# Fitting a nanobody to a bacterial Hcy-binding domain

How does a binder grip a surface where small nonpolar side chains lie among charged groups and exposed backbone? Covering the nonpolar parts is generally favorable, but polar groups that lose their water need new partners. This site on a bacterial Hcy-binding domain-containing protein poses that problem to a nanobody (VHH).

Target sequence: MRIVCVETMIDLTEACCAVRGARRAARELGLAVEVMATLTYGPTPSGYRTAMGVDVPQTVAGLTRAGADVLGSNCGNGIEQMLPIAAAFRALTALPLLVQANAGLPVLEGGRAMFRQGPEDMARHVPSLALAGASIIGGCCGTGPAHIAALRRAVDAELGG

Starting nanobody: QVQLQESGGGLVQAGGSLRLSCAASGSTSNILLTDWDRQAPGKQRELVATILSNDYTDYADSVKGRFTISRDNAKNTVYLQMNSLKPEDTAVYYCNAHVARGGRRAEKYWGQGTQVTVSS

Predicted starting complex, target first:
């Protein structure tokens, strides 16, 4: 099994082109490939949208047509903010959902974005995120091995194992 | 497997209306989205309208305000109401559906198409 990740996208047309390109390359090479595609959303007065104005319904329709196996979101948000995003995806699709949140909201220190949520604080949101519809849960900005280990333990506890 | 059957095409005068139907049968509980596409003679197929499982809809610019896509879940049927038809709407109209299968990539299924002819 090979996995291709199209991540941190804000332009749906570009994301779809990448997914179609991966599907075409897999066919030409005779490879079995799982294609995952995630976009980065921010809050707006009209809901969550990428910087290019793409919303969740547009993402679901476009990536499904393009042949993605897994949809979702990464970066841009802490795990709490990912809850409504995951729910919006799940309301529209039965495909697996990948969520890779930042370790909390950014705090500016000396002009740099710092992400300060600790591993256990982040992981305590895993049950809610899974209930909202996330299938695959990981970390993005500010996460390290301790965060991933805590997330993995929380996911295993949800699956009974 | 999902089978799609279009109906409701025909000949109509400009300004008239038609309602196309796309009836789905088989394993229909996992339909993620349904599209209406059309293909005019000598032209490439184009997306006309989309409906998602939660009834979110979207349309090509050329048909906004004239066409409406809708769904009757009890009948497993998606409709395309076409009003204010123009000769430029003449095409074969195809429905297609993307269906989740076993927790894996959505599979695409097409209907056979139905002809719409709009006379001037």
């Amino acid at each position: 099994m090979r996995i291709v990740c199209v991540e941190t996208m804000i332009d749906l047309t570009e994301a779809c082109c990448a997914v179609r390109g991966a599907r075409r390359a897999a066919r030409e090479l005779g490879l079995a490939v799982e294609v995952m595609a995630t976009l980065t959303y921010g809050p707006t007065p009209s809901g969550y949208r990428t910087a290019m104005g793409v919303d969740v319904p547009q993402t679901v329709a476009g990536l499904t047509r393009a042949g993605a196996d897994v949809l979702g979101s990464n970066c841009g948000n802490g795990i709490e903010q990912m809850l409504p995003i995951a729910a919006a995806f799940r309301a529209l699709t039965a495909l697996p959902l990948l969520v890779q949140a930042n370790a909390g909201l950014p705090v500016l220190e000396g002009g740099r974005a710092m992400f300060r949520q600790g591993p256990e604080d982040m992981a305590r949101h895993v049950p809610s995120l899974a209930l909202a519809g996330a299938s695959i849960i990981g970390g993005c900005c500010g996460t390290g091995p301790a965060h991933i280990a805590a997330l993995r333990r929380a996911v295993d506890a949800e699956l009974g194992g | 497997q999902v089978q799609l059957q279009e109906s409701g095409g025909g000949l109509v005068q400009a300004g008239g209306s038609l309602r196309l139907s796309c009836a789905a049968s088989g394993s229909t509980s996992n339909i993620l989205l349904t599209d209406w596409d059309r293909q005019a003679p000598g032209k490439q197929r184009e997306l006309v309208a989309t409906i998602l499982s939660n009834d979110y809809t979207d349309y090509a610019d050329s048909v906004k305000g004239r066409f409406t896509i809708s769904r009757d879940n009890a009948k497993n049927t998606v409709y395309l109401q076409m009003n204010s038809l123009k000769p430029e709407d003449t095409a074969v109209y195809y429905c297609n559906a993307h269906v989740a299968r076993g927790g894996r990539r959505a599979e695409k299924y097409w209907g056979q198409g139905t002809q719409v002819t709009v006379s001037s």

Numbering is sequential along each chain and follows no antibody scheme. Every structure and binding outcome here comes from computation rather than experiment.

All three binding loops of the starting nanobody meet the target. In CDR1, L32 rests on target loop residues T93, A94 and L95, while L33 lies against the target helix at A61 and T64. Target R65, on the same helix, forms a salt bridge with binder D35 and a hydrogen bond with binder T50. CDR2 covers target P57, A61 and L92, and CDR3 reaches from target T64 and R65 to the charged R23, E34 and D69.

Each mutant is made from, and compared with, the best design so far, called the baseline.

## L33R

Q: What happens when binder L33, in CDR1, becomes arginine?

A: Computed binding goes down sharply. Leucine lies against target A61 and T64, whereas the mutant has no reliable modelled placement. A long, charged side chain probably suits this patch poorly, since its methyl groups offer nothing to offset a buried charge.

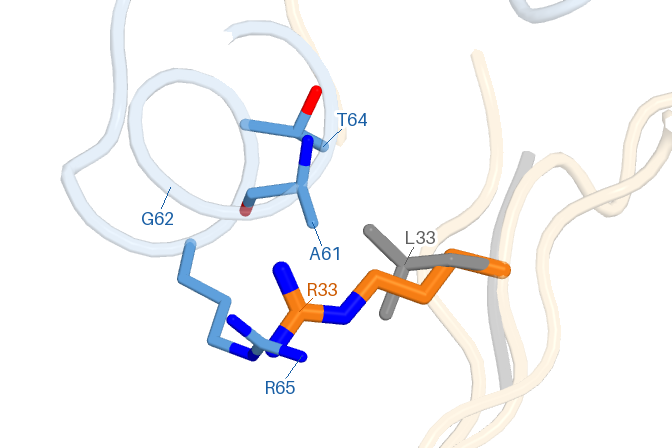
L33R laid onto the earlier pose, with the old side chain in gray, the new one in orange, and target A61, G62, T64 and R65 in blue. These views use one predicted model apiece and draw its polar contacts as dashes; some don't hold up in repeat predictions, and the text doesn't count them.

## H98L

Q: How does leucine fare in place of binder H98, in CDR3?

A: H98L is predicted to be strongly deleterious. Histidine touches target T64 and R65, and with leucine no convincing complex emerges. The flat ring, its polarity or both may matter beside the arginine, and leucine offers neither.

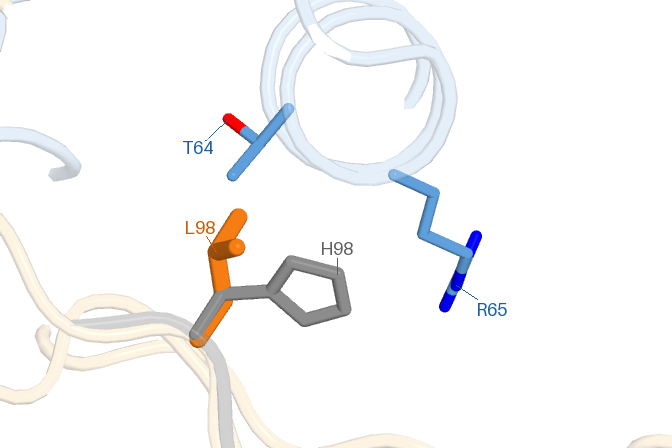
H98L laid onto the earlier pose, beside target T64 and R65.

## L33I

Q: What follows when binder L33 becomes its isomer, isoleucine?

A: Predicted binding falls steeply. The fit against target A61 and T64 gives way to an uncertain pose. Isoleucine has the same size and similar hydrophobicity but branches nearer the backbone, which suggests that shape matters against this helix.

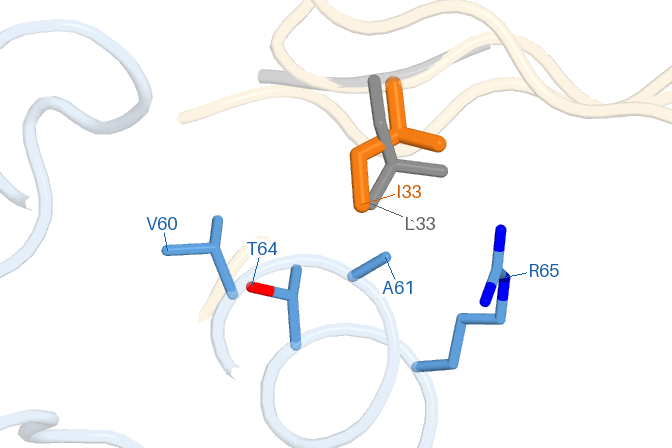
L33I with target V60, A61, T64 and R65.

## H98Y

Q: What does tyrosine do in place of binder H98?

A: Computed binding goes up, and H98Y enters the baseline. Histidine touches target T64 and R65, while tyrosine leans on R65 alone. Elsewhere, binder R105 gains a salt bridge to target D69. A broad ring with a polar rim plausibly suits the flat, charged end of arginine, which would also fit the poor result with leucine.

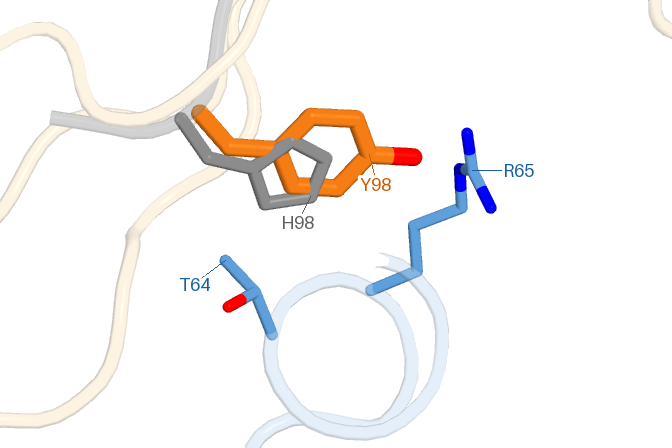
H98Y beside target T64 and R65.

## L33V and Y98F

Q: What is the effect of pairing L33V in CDR1 with Y98F in CDR3?

A: The pair is predicted to be highly deleterious. In the baseline, binder L33 meets target A61 and T64, and binder Y98 meets target R65, but the mutant cannot be placed with confidence. Valine shortens one side chain and phenylalanine removes the other's hydroxyl. This mutant cannot separate the two effects.

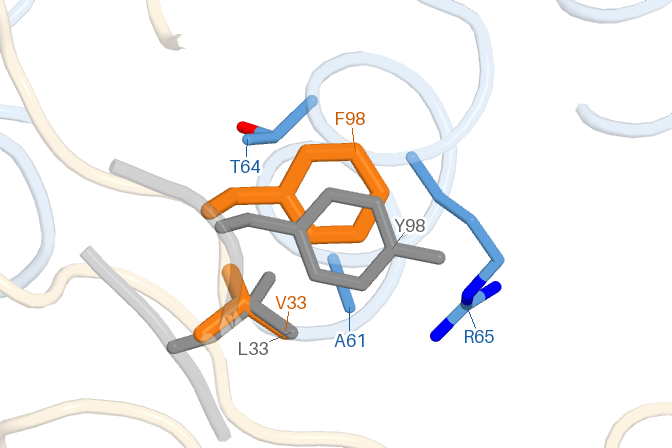
L33V and Y98F with target A61, T64 and R65.

## A106P

Q: How does the design respond to proline at binder A106, in CDR3?

A: Computed binding goes down. Alanine only grazes target T64, while proline sits against T64 and L95, and binder Y98 also reaches T64. However, binder R104 loses its salt bridge to target E34, and binder R105 loses its salt bridge and packing with target D69. Proline restricts the backbone, so its local gains may come at the expense of the loop's overall fit.

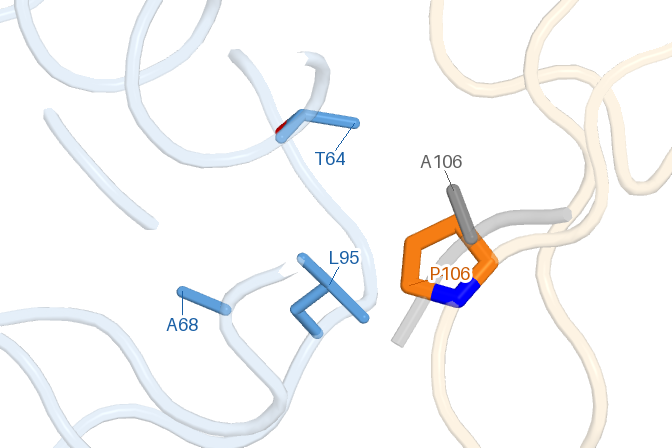
A106P near target T64, A68 and L95.

## L33V

Q: What does L33V do alone, with binder Y98 retained?

A: It sends computed binding far down. No dependable pose replaces the one with leucine on target A61 and T64. Valine is shorter and, like isoleucine, branches near the backbone, so it probably cannot reproduce that fit. This substitution is enough to account for the earlier double mutant, leaving the effect of Y98F unknown.

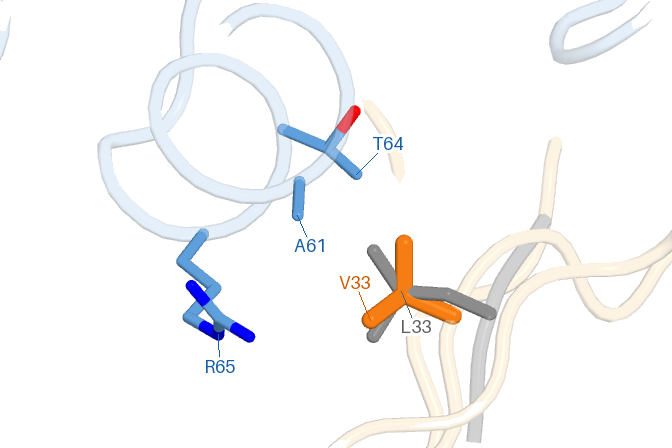
L33V beside target A61, T64 and R65.

## S53K

Q: What comes of changing binder S53, in CDR2, to lysine?

A: S53K is predicted to be beneficial and joins H98Y in the baseline. Serine hydrogen-bonds to the backbone of target L92. Lysine instead bonds to the backbone of target R90 and lays its chain along L92 and T93. Its reach and positive tip may suit the exposed carbonyls at this helix end.

Binder L52 also gains contact with target A61. The improvement comes despite binder N54 leaving target L92 and binder R105 losing its salt bridge to target D69.

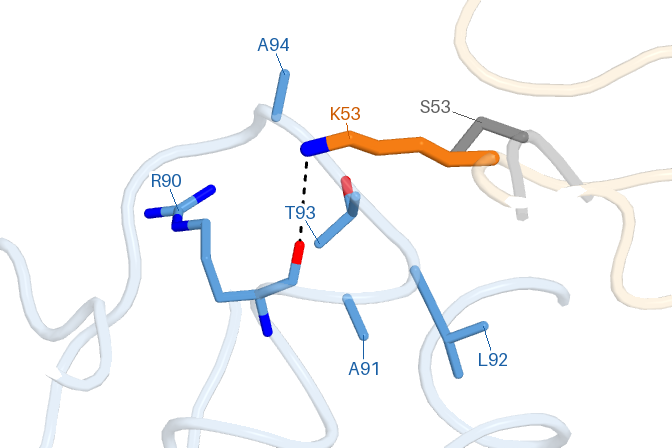
S53K with target R90, A91, L92, T93 and A94.

## L52F and R105Q

Q: How do L52F in CDR2 and R105Q in CDR3 fare together?

A: Computed binding drops a long way, and the nanobody adopts a different pose. Binder L52 rests on target A61 and L92, but F52 lands on target T44, R49, A51 and G53. Binder Q105 has no lasting contact, where arginine touches target R23, G67 and D69. The larger ring may not fit the original site, though either substitution could drive the move.

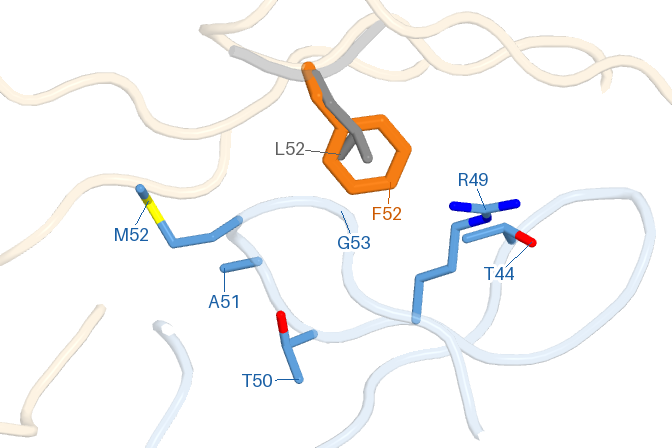
L52F with the old binder laid onto the new pose, near target T44, R49, A51 and G53.

## L33Q

Q: What happens with glutamine at binder position 33?

A: The prediction is strongly deleterious, with no trustworthy pose. Glutamine is uncharged and does not branch near the backbone, but it would bring a polar amide to target A61 and T64. Taken with arginine, isoleucine and valine, it suggests that this spot needs both the shape and the nonpolar character of leucine.

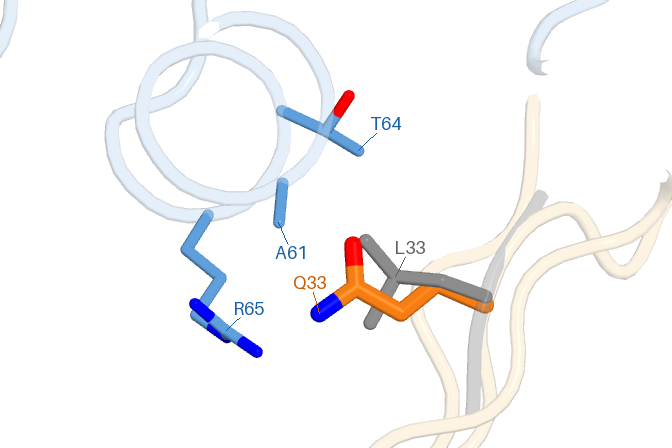
L33Q laid onto the earlier pose, beside target A61, T64 and R65.

## R105G and K108Q

Q: What results from combining R105G and K108Q in CDR3?

A: Computed binding rises, and both substitutions are carried forward. Binder R105 lies against target R23, G67 and D69, with its positive charge close to that of R23. Glycine removes the side chain but keeps the backbone hydrogen bond to D69. The backbone of binder G103 now bonds to target R23, D69 and the backbone of V33. Meanwhile, binder R104 loses its salt bridge to target E34, and binder L52 leaves target A61.

Relief of charge repulsion and a closer backbone fit are plausible causes. Binder position 108 has no persistent contact before or after, but neither substitution is tested alone, so the credit belongs to the pair.

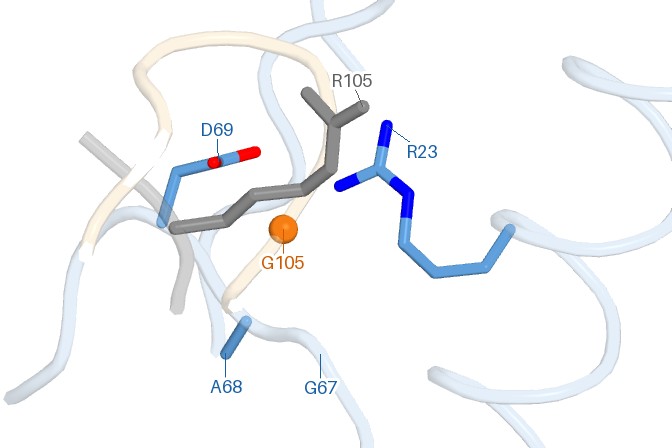
R105G with target R23, G67, A68 and D69.

## T28I

Q: What does isoleucine do in place of binder T28, in CDR1?

A: T28I is predicted to be neutral, and the baseline keeps threonine. Neither residue holds a contact with the target, so the added nonpolar surface presumably has nothing to cover.

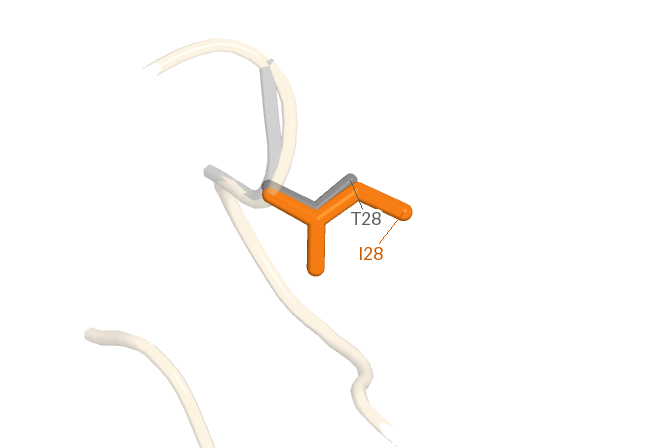
T28I, with no target residue close enough to be drawn.

## N30G

Q: How does glycine fare at binder N30, also in CDR1?

A: Computed binding stays about level, and N30G is not kept. Neither residue engages the target consistently. In CDR3, the backbone of binder R104 gains a hydrogen bond to target D69, while binder G103 loses its bond to target V33. These shifts may roughly cancel.

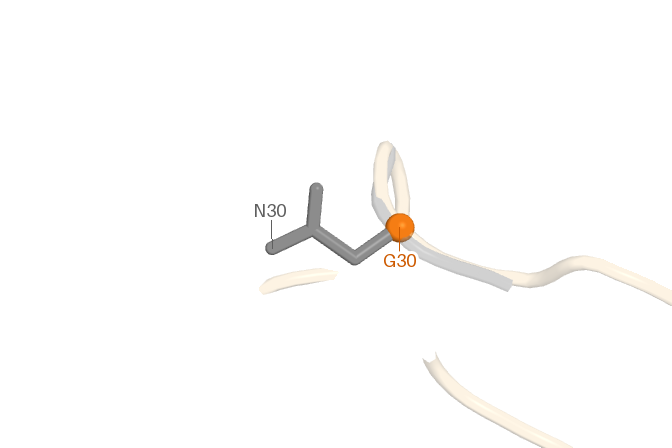
N30G, with no target residue near enough to appear.

## L32M and L52S

Q: What follows from L32M in CDR1 together with L52S in CDR2?

A: Predicted binding goes down severely, and the pose becomes uncertain. In the baseline, binder L32 nestles against target T64 and L95, and binder L52 against target L92. Methionine is more flexible than leucine, and serine is small and polar. Either could loosen this nonpolar packing, but their shares are unknown.

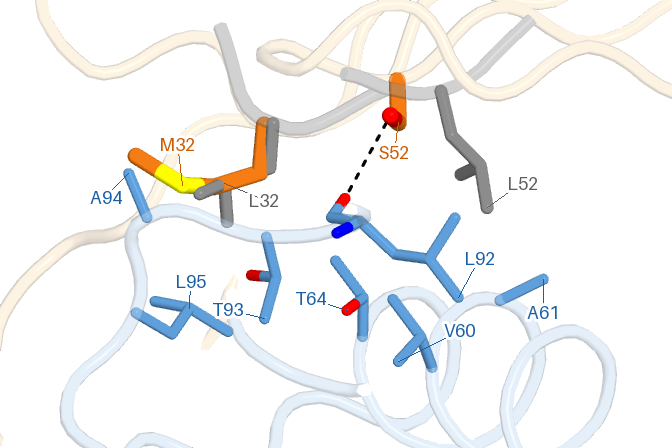
L32M and L52S with target residues including A61, T64, L92 and L95.

## T50F

Q: What happens when binder T50, in CDR2, becomes phenylalanine?

A: Computed binding is essentially unchanged, so threonine stays. Its hydrogen bond to target R65 is exchanged for ring contact with target A61. Binder L33 also gains contact with target R65, and binder Y98 with target T64. The added packing seems to compensate for the lost bond without exceeding it.

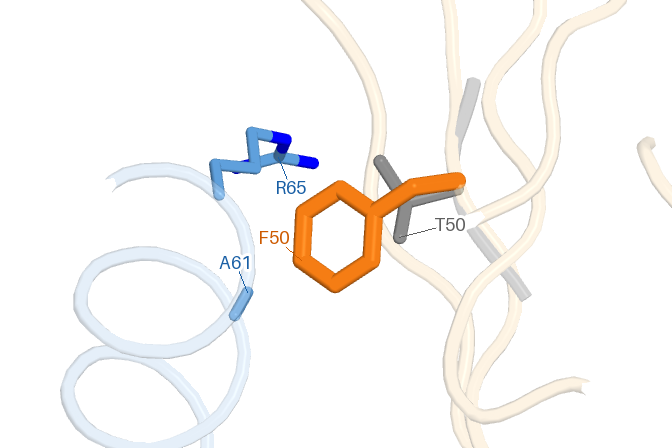
T50F beside target A61 and R65.

## Y98T and G105R

Q: How does the design respond to Y98T and G105R, both in CDR3?

A: Together they are predicted to be strongly deleterious. Binder T98 touches target T64, where tyrosine covers R65. At binder position 105, arginine again brings its charge near target R23, and the backbone bond to target D69 disappears.

Binder G103 also loses its bond to target R23, binder K53 its bond to target R90, and binder Y56 its contact with target L92, although binder L52 regains target A61. Both the missing ring and renewed repulsion could contribute.

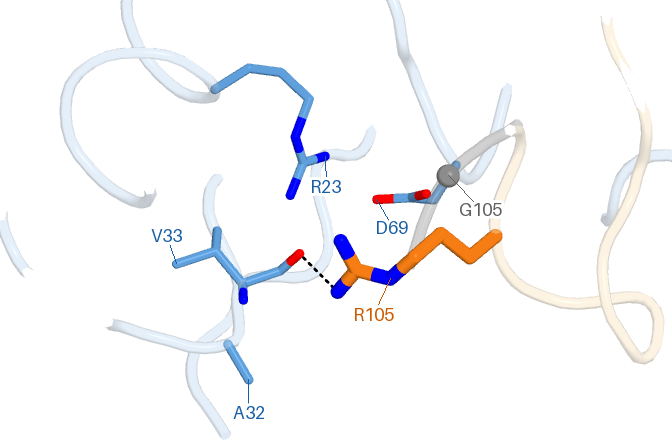
G105R with the old binder laid onto the new pose, near target R23, A32, V33 and D69.

## K53Y

Q: What is the effect of tyrosine at binder K53, in CDR2?

A: Computed binding declines. Tyrosine lies along target L92, T93 and A94 but lacks lysine's hydrogen bond to the backbone of target R90. Binder R104 gains a backbone bond to target D69. Since serine also misses R90, reaching that backbone appears more valuable than covering extra surface.

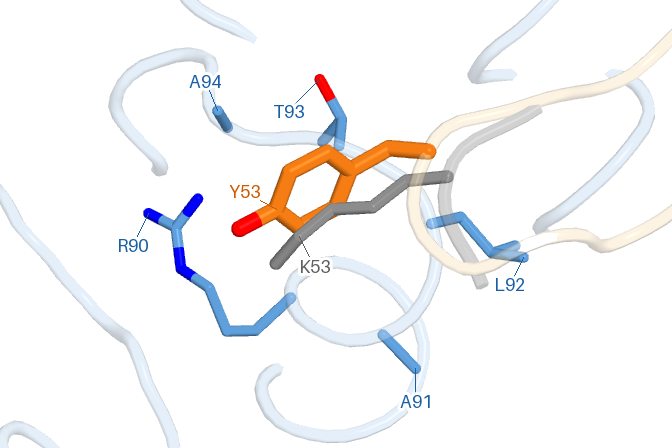
K53Y with target R90, A91, L92, T93 and A94.

## N54G

Q: What comes of replacing binder N54, in CDR2, with glycine?

A: The substitution is predicted to be neutral and is not adopted. Asparagine hydrogen-bonds to the backbone of target A91, which glycine only brushes. That bond seems to add little, perhaps because water can replace it.

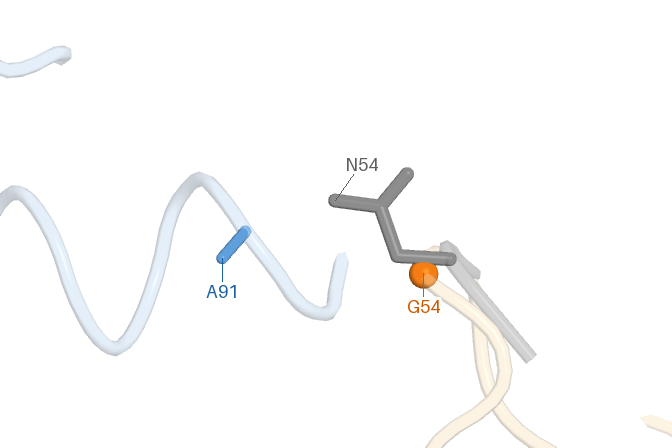
N54G beside target A91.

## The resulting design

The best design overall carries S53K, H98Y, R105G and K108Q. Its computed binding is far above that of the starting nanobody, and its interface is predicted with confidence.

Final nanobody: QVQLQESGGGLVQAGGSLRLSCAASGSTSNILLTDWDRQAPGKQRELVATILKNDYTDYADSVKGRFTISRDNAKNTVYLQMNSLKPEDTAVYYCNAYVARGGRGAEQYWGQGTQVTVSS

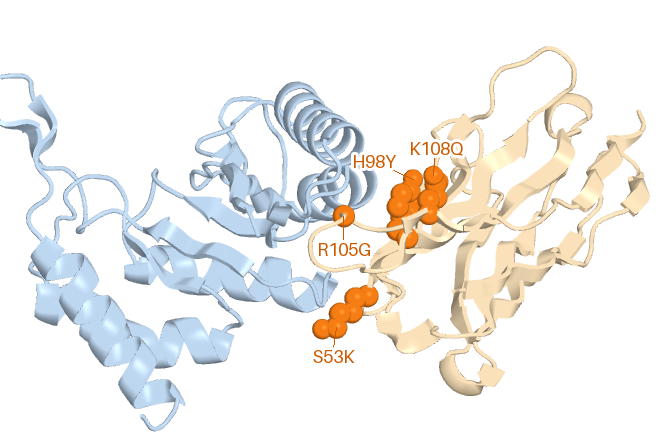
The whole final complex, with the target in pale blue, the binder in pale orange, and side chains that differ from the start as orange spheres.

## What this target wants from a binder

Against the target helix, the predictions favor leucine at binder position 33, fitted to target A61 and T64. They favor tyrosine at binder position 98 against target R65, which also pairs with binder D35. Binder L32, L52 and Y56 cover nearby nonpolar surface, including target L95, L92 and P57, although their individual contributions are not isolated.

On either side, the predictions favor hydrogen bonds involving backbone. Lysine at binder position 53 reaches the backbone of target R90. Glycine at binder position 105, introduced alongside Q108, accompanies a CDR3 backbone that bonds to target R23, V33, E34 and D69. Binder positions 28, 30, 50 and 54 tolerate the substitutions tried without a predicted gain.

The predictions argue against replacing binder L33, even with a close relative, and against leucine at 98, tyrosine at 53 or proline at 106. A positive side chain beside target R23 also looks unfavorable. Extra contact alone does not reliably raise computed binding, so each local gain needs weighing against what the rest of the interface gives up.